Client: My target is the Bacteroidota ribosomal silencing factor RsfS: MITHDLRVMADAMLDKKAQNVIDIDLRPLGTAITDHFMICNADSTTNVNAIADNVIKMMREEGRKPIRTQGMENNFWIILDYGDIVAHIFLTEYREFYRLEDLWADAPHKEYKPRRVPKTKKTVTDAE

The starting nanobody is: EVQLVESGGGLVQAGGSLRLSCAASGFTFDSPYSGWYRQAPGKQRVVVASIYATGFTLYSNSVKGRFTISRDNAKNTVYLQMNSLKPEDTAVYYCAKGTPIGVGGKNRAKLYWGQGTQVTVSS

Predicted structure:
Amino acid sequence: MITHDLRVMADAMLDKKAQNVIDIDLRPLGTAITDHFMICNADSTTNVNAIADNVIKMMREEGRKPIRTQGMENNFWIILDYGDIVAHIFLTEYREFYRLEDLWADAPHKEYKPRRVPKTKKTVTDAE
Amino acid sequence: EVQLVESGGGLVQAGGSLRLSCAASGFTFDSPYSGWYRQAPGKQRVVVASIYATGFTLYSNSVKGRFTISRDNAKNTVYLQMNSLKPEDTAVYYCAKGTPIGVGGKNRAKLYWGQGTQVTVSS
Repeated sequence: MITHDLRVMADAMLDKKAQNVIDIDLRPLGTAITDHFMICNADSTTNVNAIADNVIKMMREEGRKPIRTQGMENNFWIILDYGDIVAHIFLTEYREFYRLEDLWADAPHKEYKPRRVPKTKKTVTDAE
Repeated sequence: EVQLVESGGGLVQAGGSLRLSCAASGFTFDSPYSGWYRQAPGKQRVVVASIYATGFTLYSNSVKGRFTISRDNAKNTVYLQMNSLKPEDTAVYYCAKGTPIGVGGKNRAKLYWGQGTQVTVSS
């Protein structure tokens, strides 16, 4: 279900400290190529790469692989094409320069925030 | 002022080829997105090919392998090479192009559209 896959992708981004994680629902605009853009940014190329790697990993655990990828050689703007969802992972200055999401400002936007999870690493699990 | 002018449409036999051009003026070379859309009679406008500032391209399944989007940034022009045309490709084809800042420096980024060029593929 696409809503689940969007949440998985958003969680993968947020787990690696992606900023401003948004979904743009392109379906009302009548696109034939993709249903959603998922967009985020990070302040270093190392973190941009880590976000992309984690998205690929967590989506693979859901049985999905990208059709094509681009941008991992320099990590300024990584594109992960899953068909119905296209992820755009930017170095922050590239997101600010291009303003890609503003081109579809009339489409529904949803922001994703970190989920609260219980702390489970405490000494309670250590038998002593 | 921002202008997009499509050209290259026309009547062609099935199996033939056409090359569409979209000449842009008033845009910077830094456009994040360009796309070709089409609208068949009685249907909504849909994208068939996209190209991002990175050079990354996306195609709809109905045209993949037959159509190629490309660009010439020096001429501020986007192309759509259409091969192996089918009657189902008959539509008005529109160019769309984004700008990160609206023309005149005062508007948010938006997509701009051309007026369209008719492509008719006969049996």

How does it sit on the target?

Consultant: Every structure here, like every gain, loss or neutral result, is a computational estimate rather than a measurement. Numbering is sequential along each chain.

The binder's CDR2 lies across the target's strands. Its Tyr52 packs against target Trp77, Ile79, His88 and Leu100, while its Phe56 covers target Arg68, Gln70, Ile79 and Asp81. CDR1 meets a helical patch, with binder Pro32 against target Tyr98 and binder Tyr33 against target Leu103 and Trp104. CDR3 also reaches target Leu103, and the framework rests on the target loop around Ile33. Each candidate is made from the best design so far, the parent.

Client: How would F56Q/L58I change engagement with the target?

Consultant: It greatly weakens predicted engagement and is dropped. Binder Gln56 makes a backbone hydrogen bond to target Gln70, but gives up the ring's packing against target Arg68 and Asp81. Binder Ile58 loses the leucine's hold on target Ile33. Either loss could be responsible.

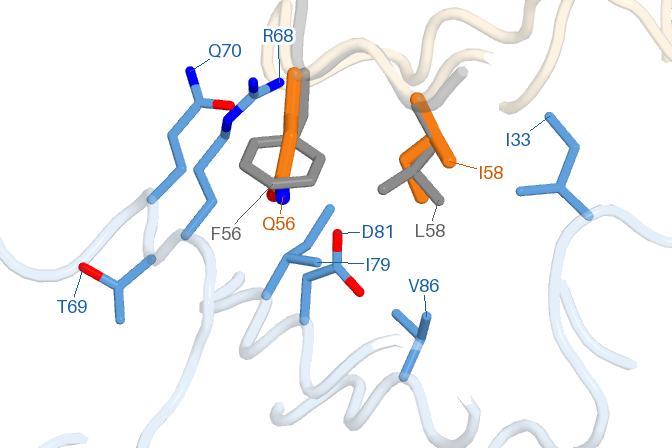
F56Q/L58I, with old side chains gray, new ones orange, and target residues including Ile33, Arg68 and Gln70 blue. In every panel, a dashed line is a polar contact in that particular model; the description keeps to bonds found in a majority of the models.

Client: Does L111V tend to improve or spoil binding?

Consultant: It tends to spoil it in the predictions, so leucine stays. Both side chains pack against target Leu103. The shorter valine may fit less snugly, though the contacts show no clear cause.

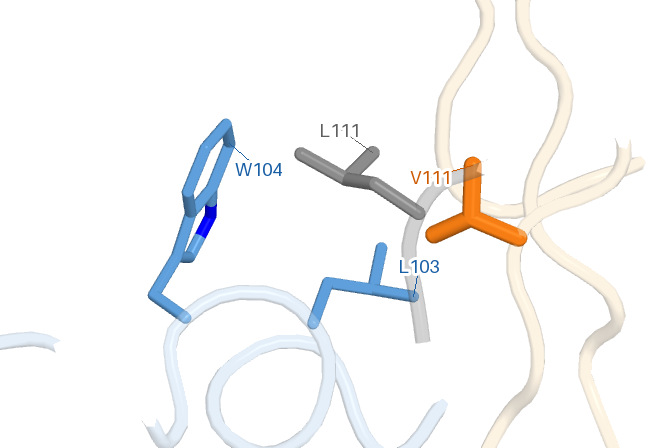
L111V beside target Leu103 and Trp104.

Client: Would G98V/I101D/A109L bind better or worse than the parent?

Consultant: Far worse, by prediction, and it is discarded. The original CDR3 residues only graze the target around Arg99, Asp102 and Leu103. The candidate cannot be placed reliably, so crowding by valine or leucine is only a guess.

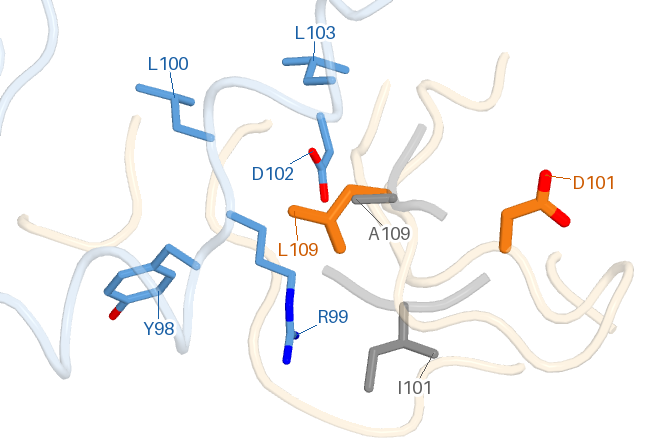
A109L and I101D near target Arg99, Asp102 and Leu103.

Client: Is P32S/Y33L/P100W expected to increase affinity?

Consultant: No, a large decrease is expected, and the parent stands. The mutations replace CDR1 residues that rest on target Tyr98, Leu103 and Trp104, and add bulk near target Phe97. No trustworthy binding arrangement emerges, and no single mutation can be blamed.

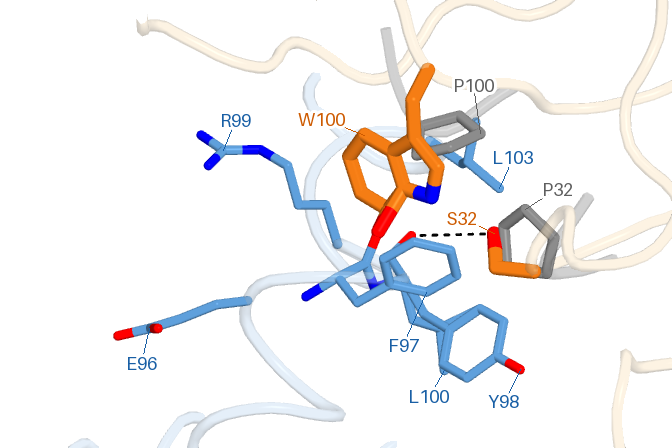
P32S and P100W with target Phe97, Tyr98 and Leu103.

Client: Should I expect A109S to boost binding?

Consultant: Yes, a boost is predicted, and this becomes the parent. Binder Ala109 only skims the helical patch. Serine hydrogen-bonds to the backbone of target Tyr98, makes a backbone hydrogen bond with target Asp102, and packs against target Arg99 and Leu103. Its small hydroxyl plausibly anchors CDR3 while demanding little extra room. Elsewhere, binder Phe29 gains contact with target Phe97.

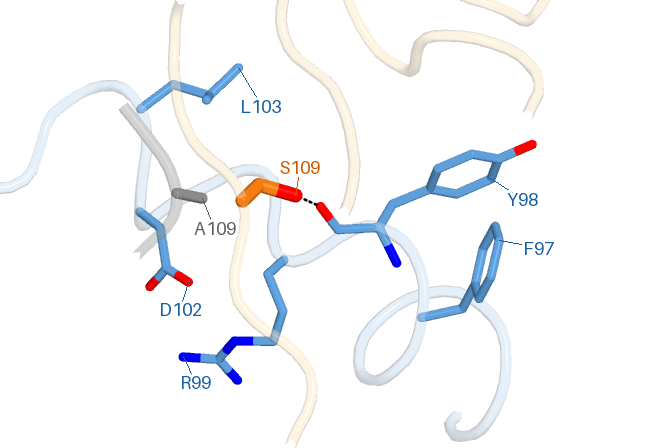
A109S among target Tyr98, Arg99, Asp102 and Leu103.

Client: How would S50I change engagement?

Consultant: It sharply weakens modelled engagement, so serine remains. Isoleucine reaches target Ile33, Leu103 and Trp104, whereas serine just brushes the first of these. However, the binder shifts, and its Ser109 loses the bond to target Tyr98. The added bulk seems to displace more useful contacts.

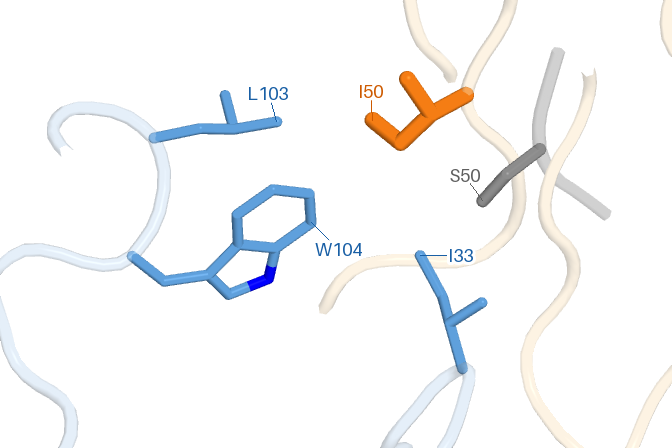
S50I with target Ile33, Leu103 and Trp104.

Client: Does G55T tend to help or harm binding?

Consultant: It seems to do neither in the predictions, and the parent keeps glycine. Either residue makes only glancing contact with target Gln70, so threonine apparently finds little to grip.

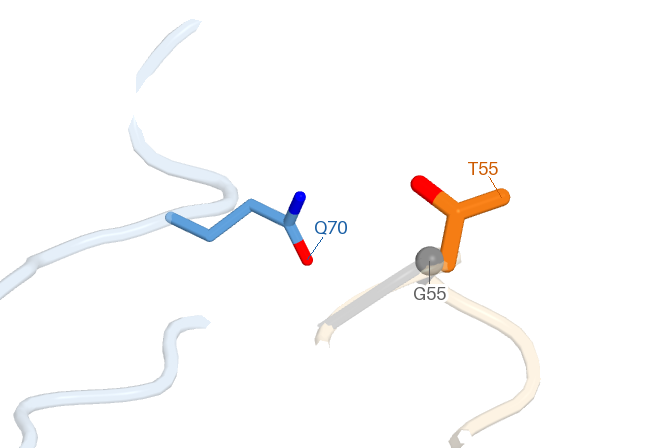
G55T next to target Gln70.

Client: Would F29W/P32Y bind better or worse than the parent?

Consultant: Much worse, as computed, so it is set aside. In the parent, binder Phe29 lies against target Phe97, and binder Pro32 against target Trp77 and Tyr98. Larger rings may not fit among these aromatics, but the candidate has no dependable structure to confirm that.

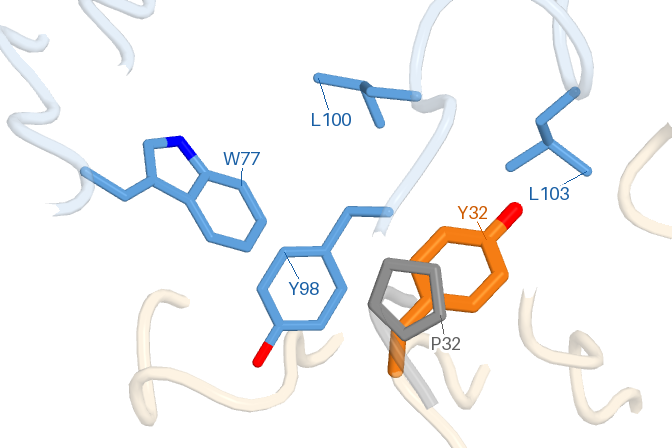
P32Y near target Trp77 and Tyr98.

Client: Is S50F/K110Q expected to raise affinity?

Consultant: No, a steep fall is expected, and neither mutation is kept. Binder Phe50 packs against target Ile33 and Trp104, while binder Tyr33 loses that tryptophan. Binder position 110 remains marginal. Together with S50I, this suggests that large hydrophobic residues at binder position 50 disturb the fit.

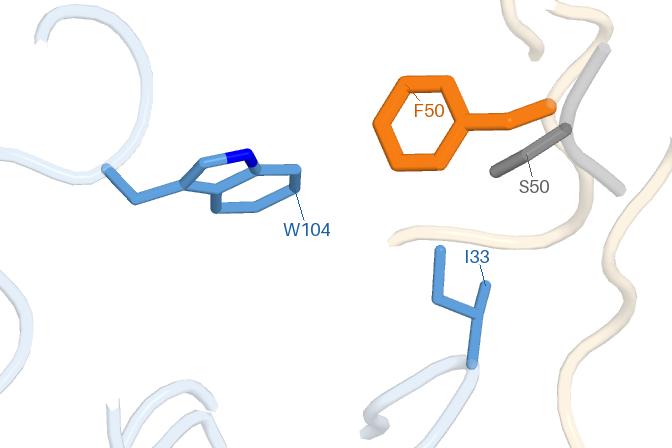
S50F beside target Ile33 and Trp104.

Client: Should I expect a boost from G98A?

Consultant: No, expect essentially no change, and the parent stays. The new methyl group packs against target Leu103, which glycine hardly reaches, but binder Leu111 loses its contact with that same residue. The effects may cancel.

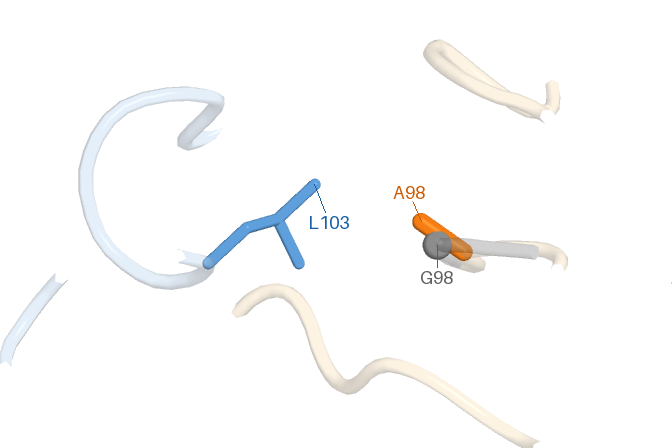
G98A beside target Leu103.

Client: What would F56N/N107F do to engagement?

Consultant: It is predicted to weaken it greatly and is not retained. Binder Asn56 still meets target Arg68, Gln70 and Ile79 but loses target Asp81, while binder position 107 stays peripheral. As with F56Q, a polar amide probably cannot replace a broad ring lying across the strands, although neither candidate isolates that mutation.

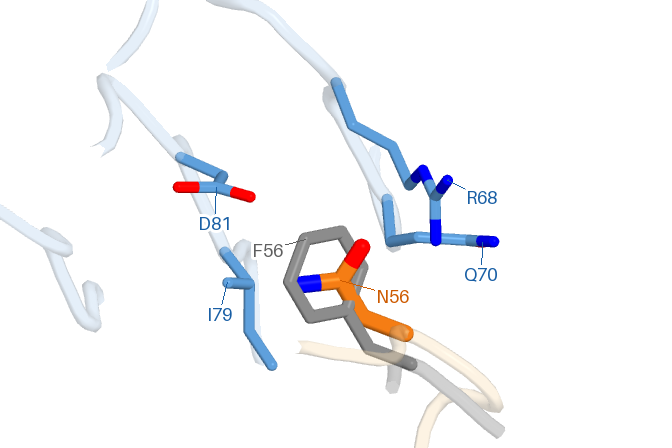
F56N with target Arg68, Gln70, Ile79 and Asp81.

Client: Can you tell me whether D30P/N107M tends to improve or spoil binding?

Consultant: It tends to improve predicted binding, and both mutations carry forward. Polar residues that scarcely contact the target give way to proline and methionine, both against target Phe97, whose ring should suit nonpolar neighbours. Binder Arg108 also gains a salt bridge with target Asp102, though it nears the like charge of target Arg99. The credit cannot be divided between the mutations.

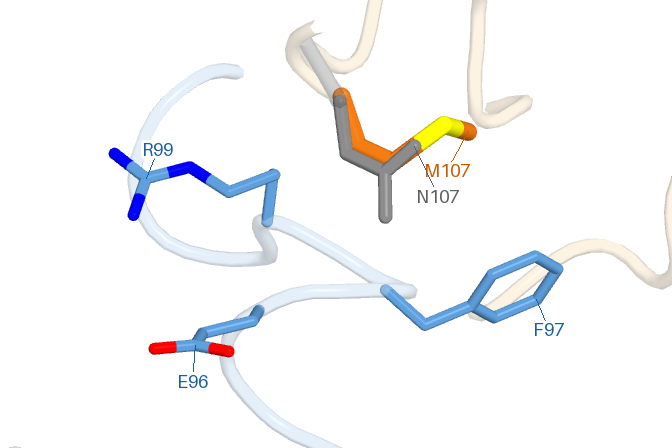
N107M near target Glu96, Phe97 and Arg99.

Client: Would Y52F/A53G/G98A bind better or worse than that parent?

Consultant: Better, according to the prediction, and it takes over as parent. Binder Phe52 keeps the tyrosine's contacts with target Trp77, His88 and Leu100 and adds target Phe37, which binder Leu58 now reaches too. Shedding the hydroxyl may suit this largely nonpolar site. Binder Gly53 makes little contact, binder Ala98 meets target Leu103, and binder Pro30 loses its packing against target Phe97. G98A alone is neutral in an earlier parent, so the gain may depend on the combination.

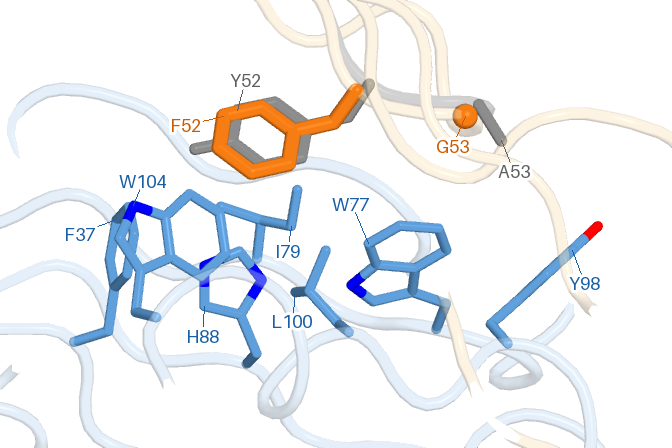
Y52F and A53G with target Phe37, Trp77, His88 and Leu100.

Client: Is Y33M/G55Y expected to increase affinity?

Consultant: No, a decrease is expected, so both are left behind. Binder Met33 holds target Leu103 but loses target Trp104, which may prefer an aromatic partner. Binder Tyr55 gains packing and a backbone hydrogen bond at target Gln70, but binder Thr54 loses its own bond there, along with its contact with target Trp77.

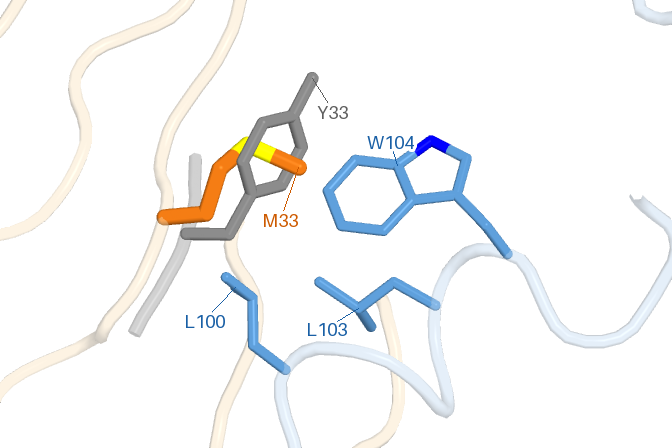
Y33M near target Leu100, Leu103 and Trp104.

Client: Should I expect L58Q/A98G/M107I to boost binding?

Consultant: No, expect about the same, which leaves the parent in place. Binder Gln58 keeps target Ile33 but loses target Phe37 and Val86, and binder Gly98 gives up packing against target Leu103. Binder Ile107 meets target Phe97 as methionine does. The lost contacts appear dispensable, unless isoleucine compensates.

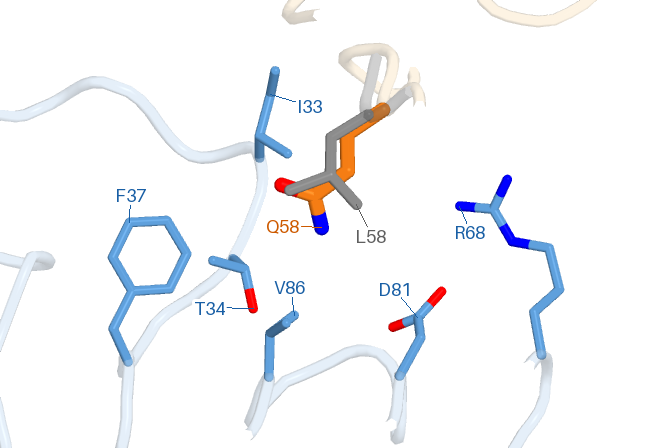
L58Q with target Ile33, Phe37 and Val86.

Client: How would P32N/A98M alter engagement?

Consultant: It severely weakens computed engagement and is rejected. Binder Asn32 hydrogen-bonds to the backbone of target Tyr98 but loses proline's contact with target Trp77. Binder Met98 reaches target Leu100 as well as Leu103. Meanwhile, binder Tyr33 loses target Trp104, and binder Ser109 loses its backbone bond with target Asp102. The new contacts may come at the expense of a close fit along the helical patch.

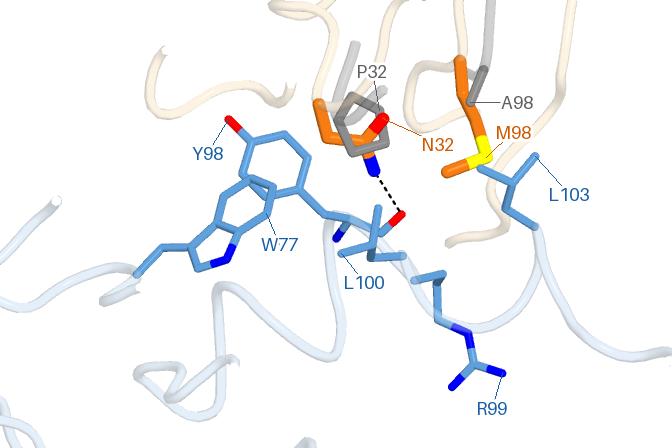
P32N/A98M among target Trp77, Tyr98, Leu100 and Leu103.

Client: Does F52Y/L58Q tend to improve or spoil binding?

Consultant: Neither, as modelled, so the parent is unchanged. Both positions lose target Phe37, but binder Tyr52 picks up target Ile79, and the framework gains contact with target Thr31 and Ala32. This cautions against crediting the earlier gain to Y52F alone, since either ring appears workable.

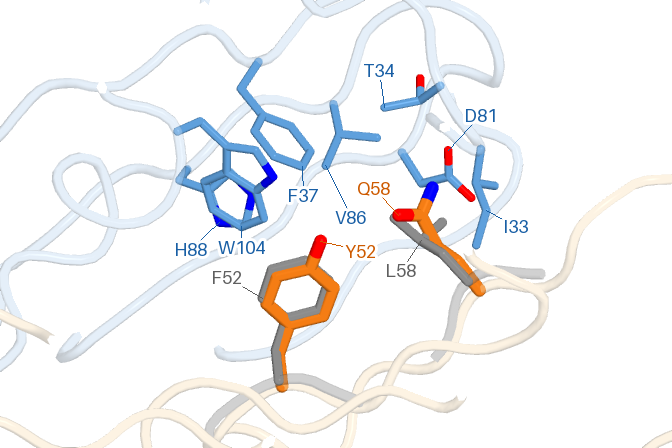
F52Y/L58Q with target Ile33, Phe37, Val86 and His88.

Client: Which design comes out best overall?

Consultant: The one carrying D30P/Y52F/A53G/G98A/N107M/A109S, which has a confidently modelled interface and is predicted to bind far better than the start. Its sequence is: EVQLVESGGGLVQAGGSLRLSCAASGFTFPSPYSGWYRQAPGKQRVVVASIFGTGFTLYSNSVKGRFTISRDNAKNTVYLQMNSLKPEDTAVYYCAKATPIGVGGKMRSKLYWGQGTQVTVSS

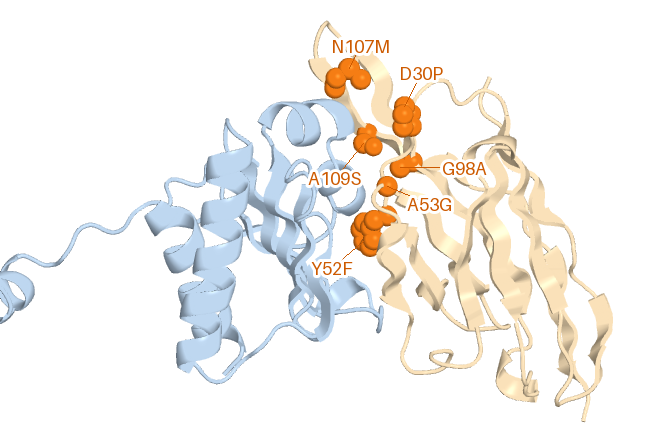
The whole final complex, with the target pale blue, the binder pale orange and side chains that differ from the start as orange spheres.

Client: What does this target want from a binder?

Consultant: On the strands, the predictions favor aromatic rings in CDR2: phenylalanine or tyrosine at binder position 52 against target Trp77 and His88, and binder Phe56 across target Arg68 and Ile79. Binder Thr54 and Thr57 add hydrogen bonds alongside.

On the helical patch, they favor compact binder Pro32 against target Tyr98 and aromatic binder Tyr33 against target Leu103 and Trp104. The clearest individual gain is a small hydrogen-bond donor, binder Ser109, reaching the target's backbone. Nonpolar contact with target Phe97, from binder Phe29 and methionine or isoleucine at 107, also looks useful.

They argue against bulky hydrophobic residues at binder position 50 and against shortening binder Leu111 to valine. Less certainly, because the mutations come in combinations, they disfavor amides at binder position 56, replacements for binder Pro32 or Tyr33, and residues larger than alanine at binder position 98. Added contacts seem to help only when the fit across both strands and helical patch survives.